The target is the late competence development protein ComFB from Marinobacter: MVKGKRHNHWRHKVMSFRDAIDNFYERLVLDAIQATRVEGDTADFLTDVMCVALNRLPSRYYRHSIDMMFYLADEELKDMKEKSLAAVKAARDFVREHQRE

The starting design is a 68-residue minibinder: GLSPEERAALEALYPQVQRNYVFMVELFGRQVATAEAEEDAEEGRANLRLVDRRFREKSREFRARLAQ

Co-folded model of the target and the binder:
């Protein structure tokens, strides 16, 4: 059974996990994944990358206070962005290595 | 009115708020531009509307406080 709908459903299910992890680092990690995306990235691979990257980063809860994001110090925001990109790059290497195992 | 110390603090804080506003607009703008699912694009647009509304409210508050 060829299932283009199921292929989109799997990817859609991965994206829906974002509602269960509602923090600023989640958005930064998703942005970094998009910035480093290459042809051949699968939904399963990117799901694992996202989980590994987020587990390496502190959680930031922002659902009730958009104001916290407006008041981040310049160096804090720069640090969060840099850590998110680095976590994604490391997660990509880790997942690639451990999927072959 | 504002004391000189309070005025200086607000004047220093507002550019920081402006820079973070720009960052969030760019972040959620990329979410919209790169979304593969319409649900993700709509989330980005909703976030842009929220960030813009909150920034306008903060700008109004800063102007009101500084006019004292």
């Amino acid at each position: 059974m060829v299932k283009g709908k199921r292929h989109n459903h799997w990817r859609h299910k991965v994206m829906s996990f974002r509602d269960a992890i509602d923090n600023f680092y989640e958005r930064l990690v998703l942005d970094a994944i998009q910035a480093t995306r290459v042809e051949g990235d699968t939904a399963d691979f990117l799901t694992d990358v996202m989980c590994v990257a987020l587990n390496r980063l502190p959680s930031r809860y922002y659902r009730h206070s958009i104001d916290m994001m407006f008041y981040l110090a310049d160096e804090e925001l720069k640090d969060m962005k840099e850590k998110s990109l680095a976590a994604v790059k490391a997660a990509r290497d880790f997942v690639r290595e451990h999927q072959r195992e | 009115g504002l004391s000189p110390e309070e005025r200086a603090a607000l004047e220093a804080l507002y550019p920081q708020v402006q820079r973070n506003y720009v960052f969030m607009v760019e972040l959620f703008g990329r979410q919209v531009a790169t979304a593969e699912a319409e649900e993700d694009a709509e989330e980005g647009r909703a976030n842009l509307r929220l960030v813009d509304r909150r920034f306008r409210e903060k700008s109004r508050e800063f102007r009101a406080r500084l006019a004292q």

All structures and binding outcomes here are computational estimates, and none has been measured.

The binder's first helix lays Leu13, Val17, Tyr21 and Met24 against the target's Met69–Tyr71 stretch, while Gln16 and Asn20 hydrogen-bond to the target backbone nearby. Binder Phe23 and Leu27 cover a second patch around target Phe24 and Leu28. The second helix meets target Ile66, Asp67 and Phe70. Salt bridges include binder Arg19 to target Asp74, Arg30 to Asp31, and Arg54 to Asp67.

## Candidate 1: Y21I

Binder Tyr21, in the first helix, packs against target Phe70. With isoleucine there, the modelled interaction gets much weaker. Ile21 still reaches Phe70, but binder Phe55 no longer does, suggesting that the larger ring helps organize the packing around it.

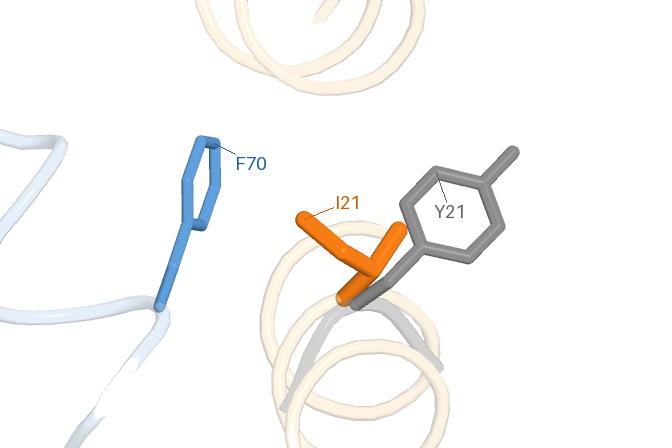
Y21I beside target Phe70, with the old side chain gray, the new one orange and target residues blue. Throughout, dashed lines are the polar contacts of just the one model drawn; the text counts only contacts that most of the models share.

## Candidate 2: F23R+L27I

Binder Phe23 contacts target Phe24, Leu28, Leu77 and Lys81, and Leu27 contacts Phe24, Arg27, Leu28 and Asp31. The pair is predicted to be strongly deleterious, and no reliable pose emerges. A charge on this largely nonpolar patch may be costly, as may isoleucine's different shape.

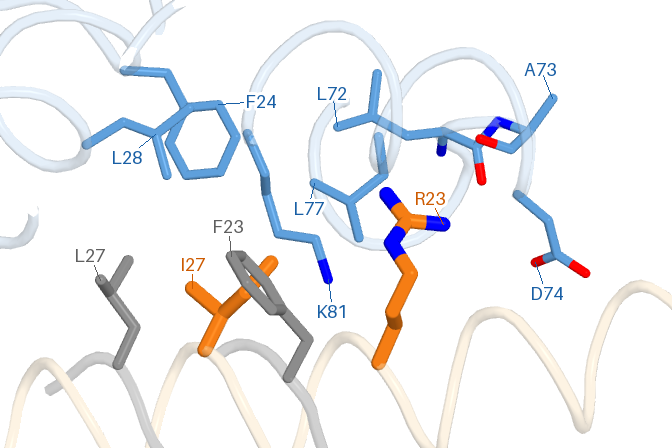
F23R+L27I overlaid on the earlier pose, near target Phe24, Leu28, Leu77 and Lys81.

## Candidate 3: L27A+F28M

Binder Leu27 lies over the target's Phe24 patch, and neighboring Phe28 rests on target Arg27. This candidate ranks far worse, and its placement is uncertain. Lost nonpolar surface is a plausible cause, though neither substitution can be singled out.

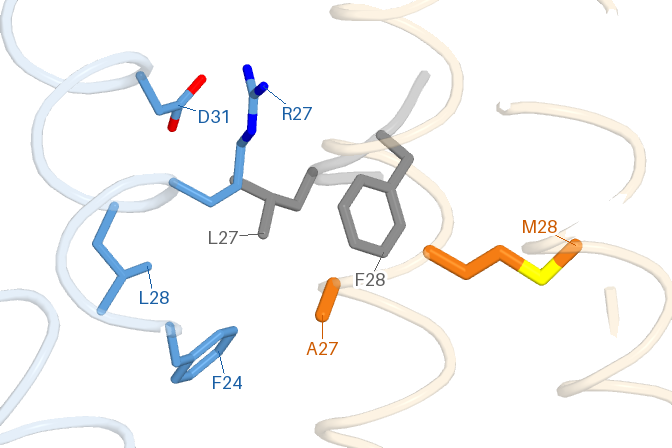
L27A+F28M superimposed on the earlier pose, with target Phe24, Arg27, Leu28 and Asp31.

## Candidate 4: Q16A+E36V

Binder Gln16 hydrogen-bonds to the backbone of target Tyr71, and Glu36, in the binder's loop, pairs with target Arg11 and Arg37. The modelled interaction weakens sharply, leaving no dependable pose. Neither new side chain can make those polar contacts, so either loss could matter.

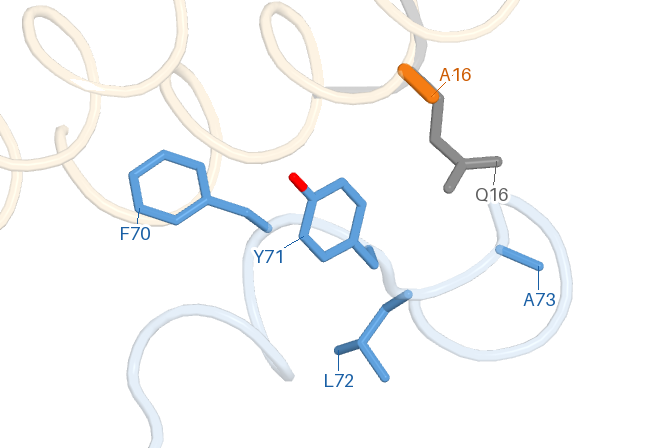
Q16A placed on the earlier pose, beside target Phe70 through Ala73.

## Candidate 5: Q16R+K58L

Binder Gln16 bonds to the target's Tyr71 backbone, while Lys58, in the second helix, touches target Phe70 and Tyr71 and forms a salt bridge with Asp67. Together the substitutions are predicted to be beneficial, and this becomes the baseline. Arg16 keeps the backbone bond and packs along target Tyr71, Leu72 and Ala73, while Leu58 touches only Phe70. The added packing at 16 or the nonpolar side chain at 58 could be responsible.

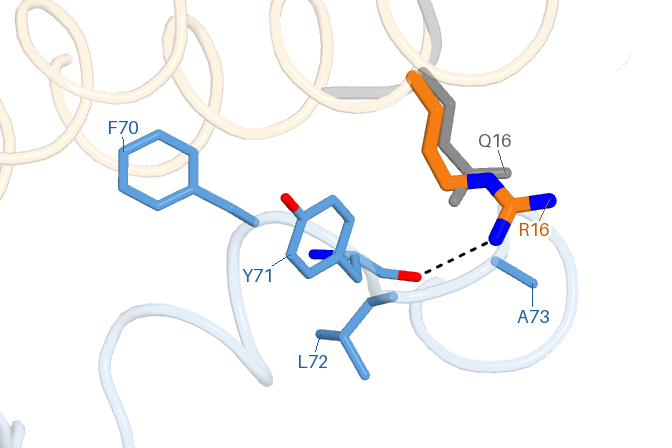
Q16R near target Phe70 through Ala73, with the old binder laid onto the new pose.

## Candidate 6: R16Q

Binder Arg16 lies along target Tyr71 to Ala73, with one backbone hydrogen bond. Restoring glutamine ranks better and gives a new baseline. Gln16 now bonds to the backbones of both Tyr71 and Leu72, probably because its amide can donate and accept hydrogen bonds. Only K58L now separates this design from the start, so that substitution accounts for the gain so far.

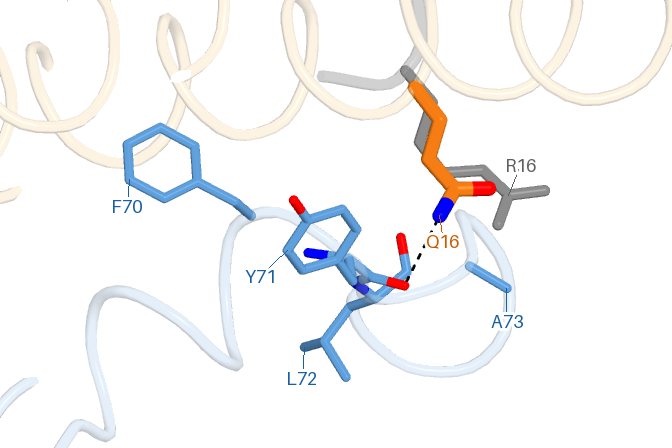
R16Q alongside target Tyr71, Leu72 and Ala73.

## Candidate 7: L50Y

In the baseline, second-helix Leu50 packs on target Ile66. The modelled interaction gets stronger with tyrosine, which is carried forward alongside Leu58. Tyr50 keeps the Ile66 contact, extends to target Asp67 and hydrogen-bonds to it. A ring tipped with a hydroxyl seems to suit this spot, where a nonpolar residue adjoins an acidic one.

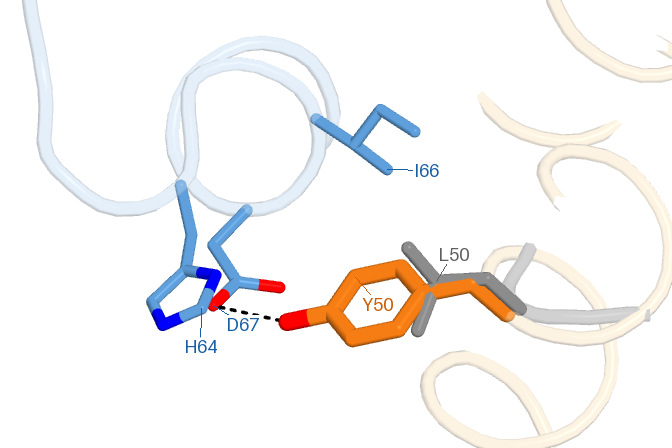
L50Y with target His64, Ile66 and Asp67.

## Candidate 8: M24I

Binder Met24 reaches target Phe24, Ile66, Met69 and Phe70. Isoleucine ranks far worse. It retains only Met69 and Phe70, and binder Gln16, Asn20 and Phe23 each lose a packing contact. Methionine's long, flexible chain appears to link the two nonpolar patches in a way a shorter, branched one cannot.

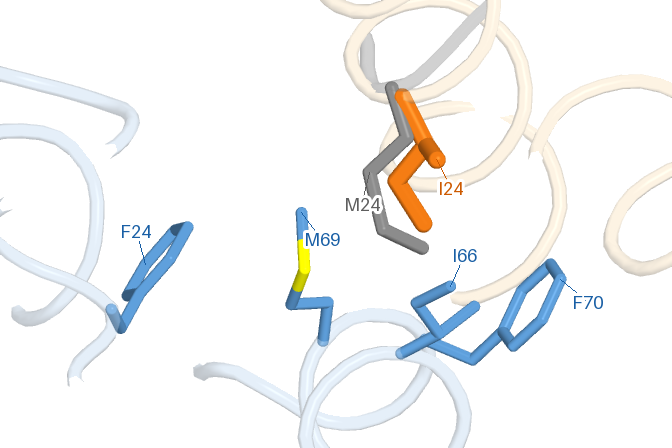
M24I among target Phe24, Ile66, Met69 and Phe70.

## Candidate 9: N47Q

Binder Asn47, in the second helix, touches target Ile66. Lengthening it to glutamine is predicted to be neutral, so the baseline stays. Gln47 makes the same contact, suggesting there is room for either amide.

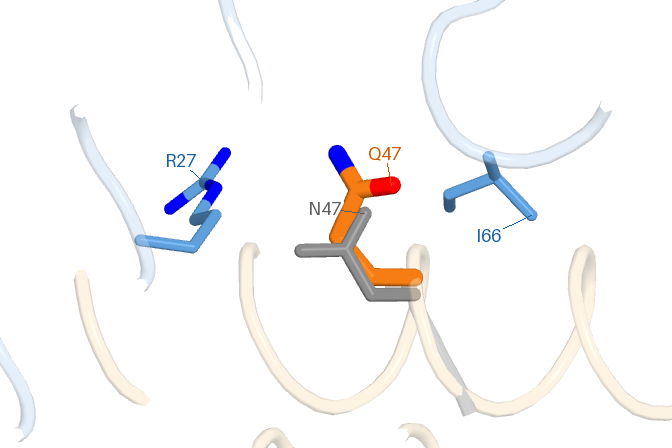
N47Q near target Arg27 and Ile66.

## Candidate 10: P15G+L58K

Binder Pro15 has no consistent target contact, and Leu58 packs on target Phe70. The candidate ranks about level with the baseline, which is kept. Gly15 also lacks a steady contact, while Lys58 packs on Phe70 and Tyr71 and hydrogen-bonds to the latter. Leucine's earlier advantage may be smaller with Tyr50 present, or P15G may mask it.

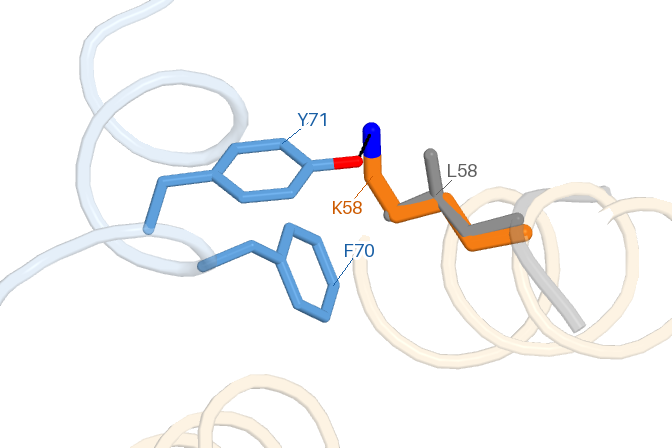
L58K next to target Phe70 and Tyr71.

## Candidate 11: N47E+V51L

Binder Asn47 and Val51 both rest on target Ile66. Replacing them makes the modelled interaction much weaker. The pose shifts: Glu47 hydrogen-bonds to target Ser65, Leu51 packs on that serine, and binder Leu13 and Gln16 lose their contacts with target Tyr71. The added charge or bulk may displace the binder from Ile66.

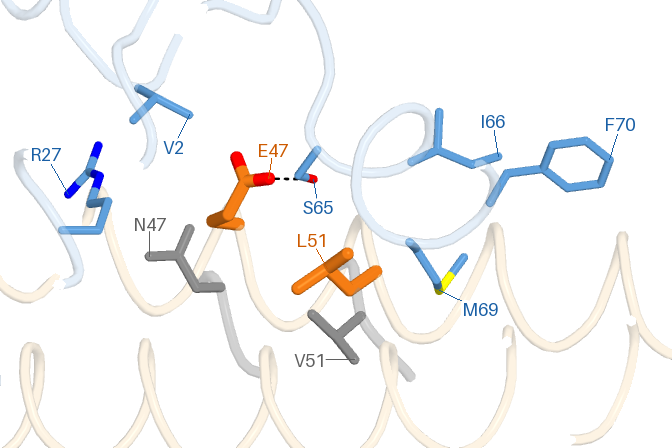
N47E+V51L with target Ser65, Ile66, Met69 and Phe70.

## Candidate 12: R30H+E36M

Binder Arg30 forms a salt bridge with target Asp31, and Glu36 forms one with target Arg37. These substitutions are predicted to be strongly deleterious. His30 packs on target Leu30 instead, Met36 finds no steady partner, and the binder shifts, loosening its contacts with target Phe24 and Leu28. One or both bridges may help hold this end in place.

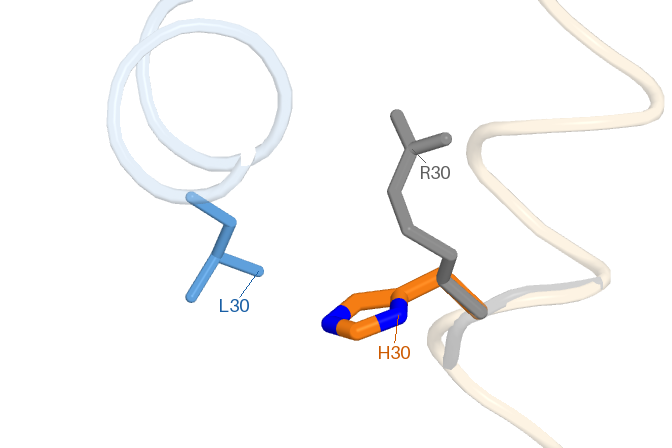
R30H beside target Leu30, with the old binder overlaid on the new pose.

## Candidate 13: Q16Y

Binder Gln16 bonds to the backbones of target Tyr71 and Leu72. Tyrosine in its place ranks worse. The ring packs on target Ala73 and Asp74 but makes neither bond, and that packing apparently does not compensate.

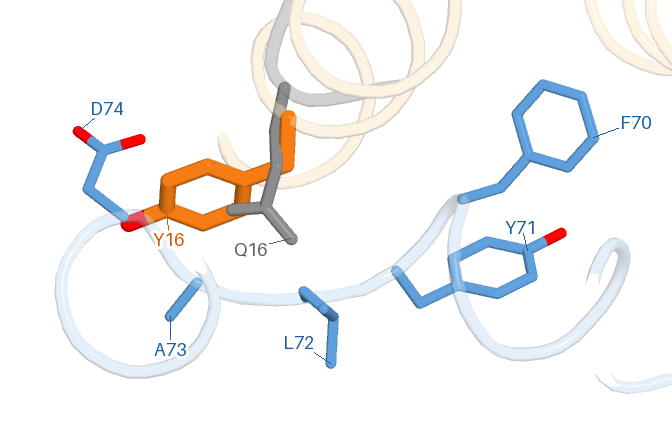
Q16Y beside target Tyr71 through Asp74.

## Candidate 14: Q16M+R30Y

Binder Gln16 engages the target backbone at Tyr71 and Leu72, while Arg30 pairs with target Asp31. The modelled interaction becomes far weaker, and the binder cannot be placed with confidence. Methionine lacks the amide and tyrosine the charge, so two polar anchors are probably lost at once.

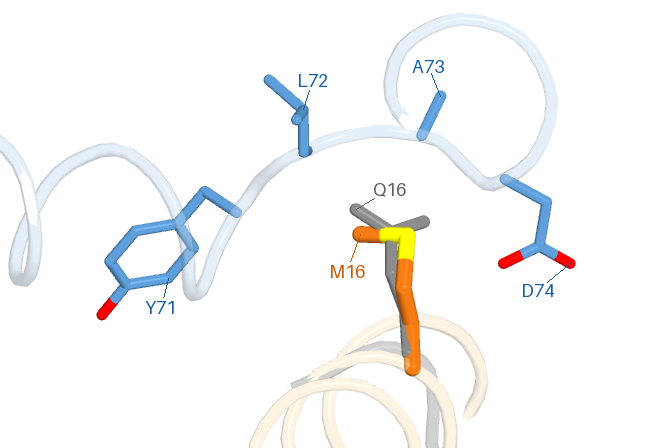
Q16M laid onto the earlier pose, near target Tyr71 through Asp74.

## Candidate 15: L58V

Binder Leu58 sits against target Phe70. Shortening it to valine leaves the modelled interaction essentially unchanged, and the baseline stands. Val58 only grazes target Tyr71, so direct packing on Phe70 from this position seems dispensable, and the contacts do not explain the earlier gain from K58L.

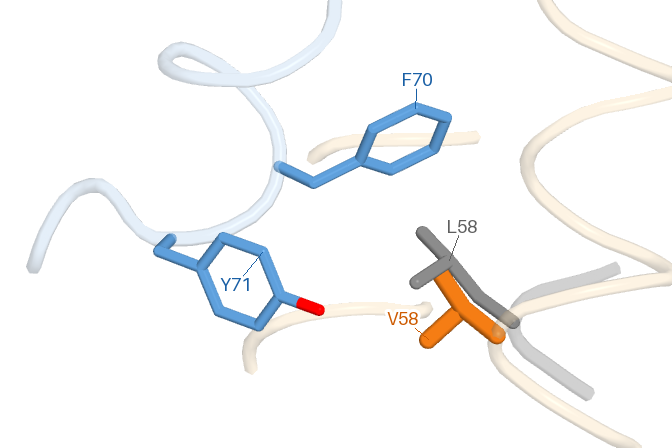
L58V near target Phe70 and Tyr71.

## Candidate 16: V17P+L27M

Binder Val17 packs on target Phe70 and Tyr71, and Leu27 on target Phe24, Leu28 and Asp31. The combination ranks far worse. Pro17 just brushes Phe70, binder Leu13 loses Tyr71, and Met27 trades Leu28 for Arg27. Proline may distort the first helix, though the methionine could also contribute.

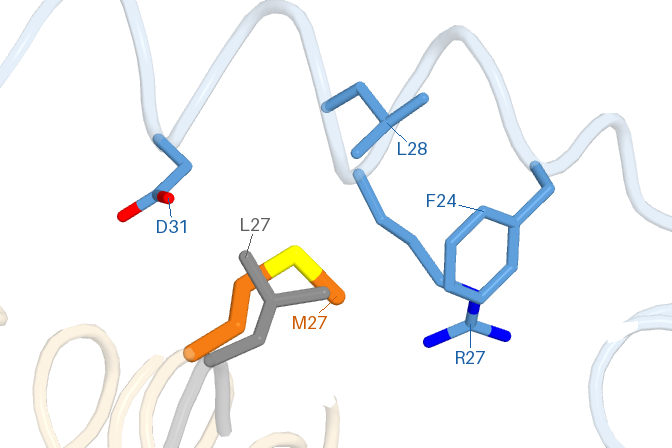
L27M with target Phe24, Arg27, Leu28 and Asp31.

## The final design and what the target favors

The best design is candidate 7, carrying L50Y+K58L: GLSPEERAALEALYPQVQRNYVFMVELFGRQVATAEAEEDAEEGRANLRYVDRRFRELSREFRARLAQ

It ranks far better than the start, and its interface is predicted with confidence.

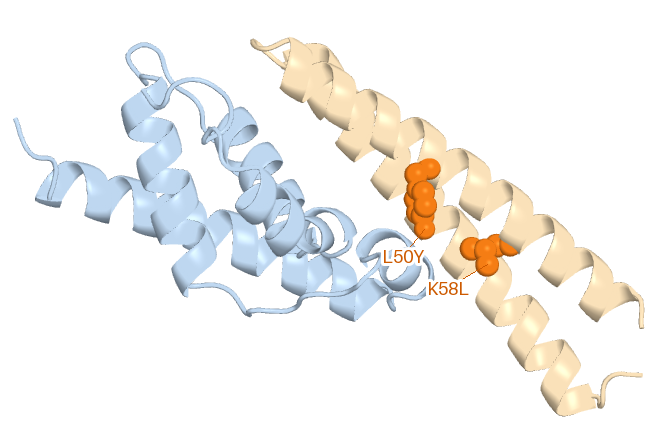
The final complex, with the target pale blue, the binder pale orange and the side chains that differ from the start as orange spheres.

The predictions favor close nonpolar packing around target Phe70, with an aromatic ring at binder position 21 and a long, flexible methionine at 24 that also reaches target Phe24 and Ile66. Glutamine is the best residue tried at 16, where it joins Asn20 in bonding to the target backbone. Tyrosine at 50 serves both target Ile66 and Asp67. Position 47 accepts either amide, and 58 is fairly tolerant, although leucine improves on lysine in the starting design.

Evidence from paired substitutions is less specific, but it favors keeping binder Val17, Phe23, Leu27, Phe28 and Val51 for packing, and Arg30 and Glu36 opposite target Asp31 and Arg37. The predictions argue against isoleucine at 21 or 24 and against giving up the backbone bonds at 16. More tentatively, they discourage new charges on the nonpolar patches, proline at 17 and removal of the salt bridges at 30 and 36.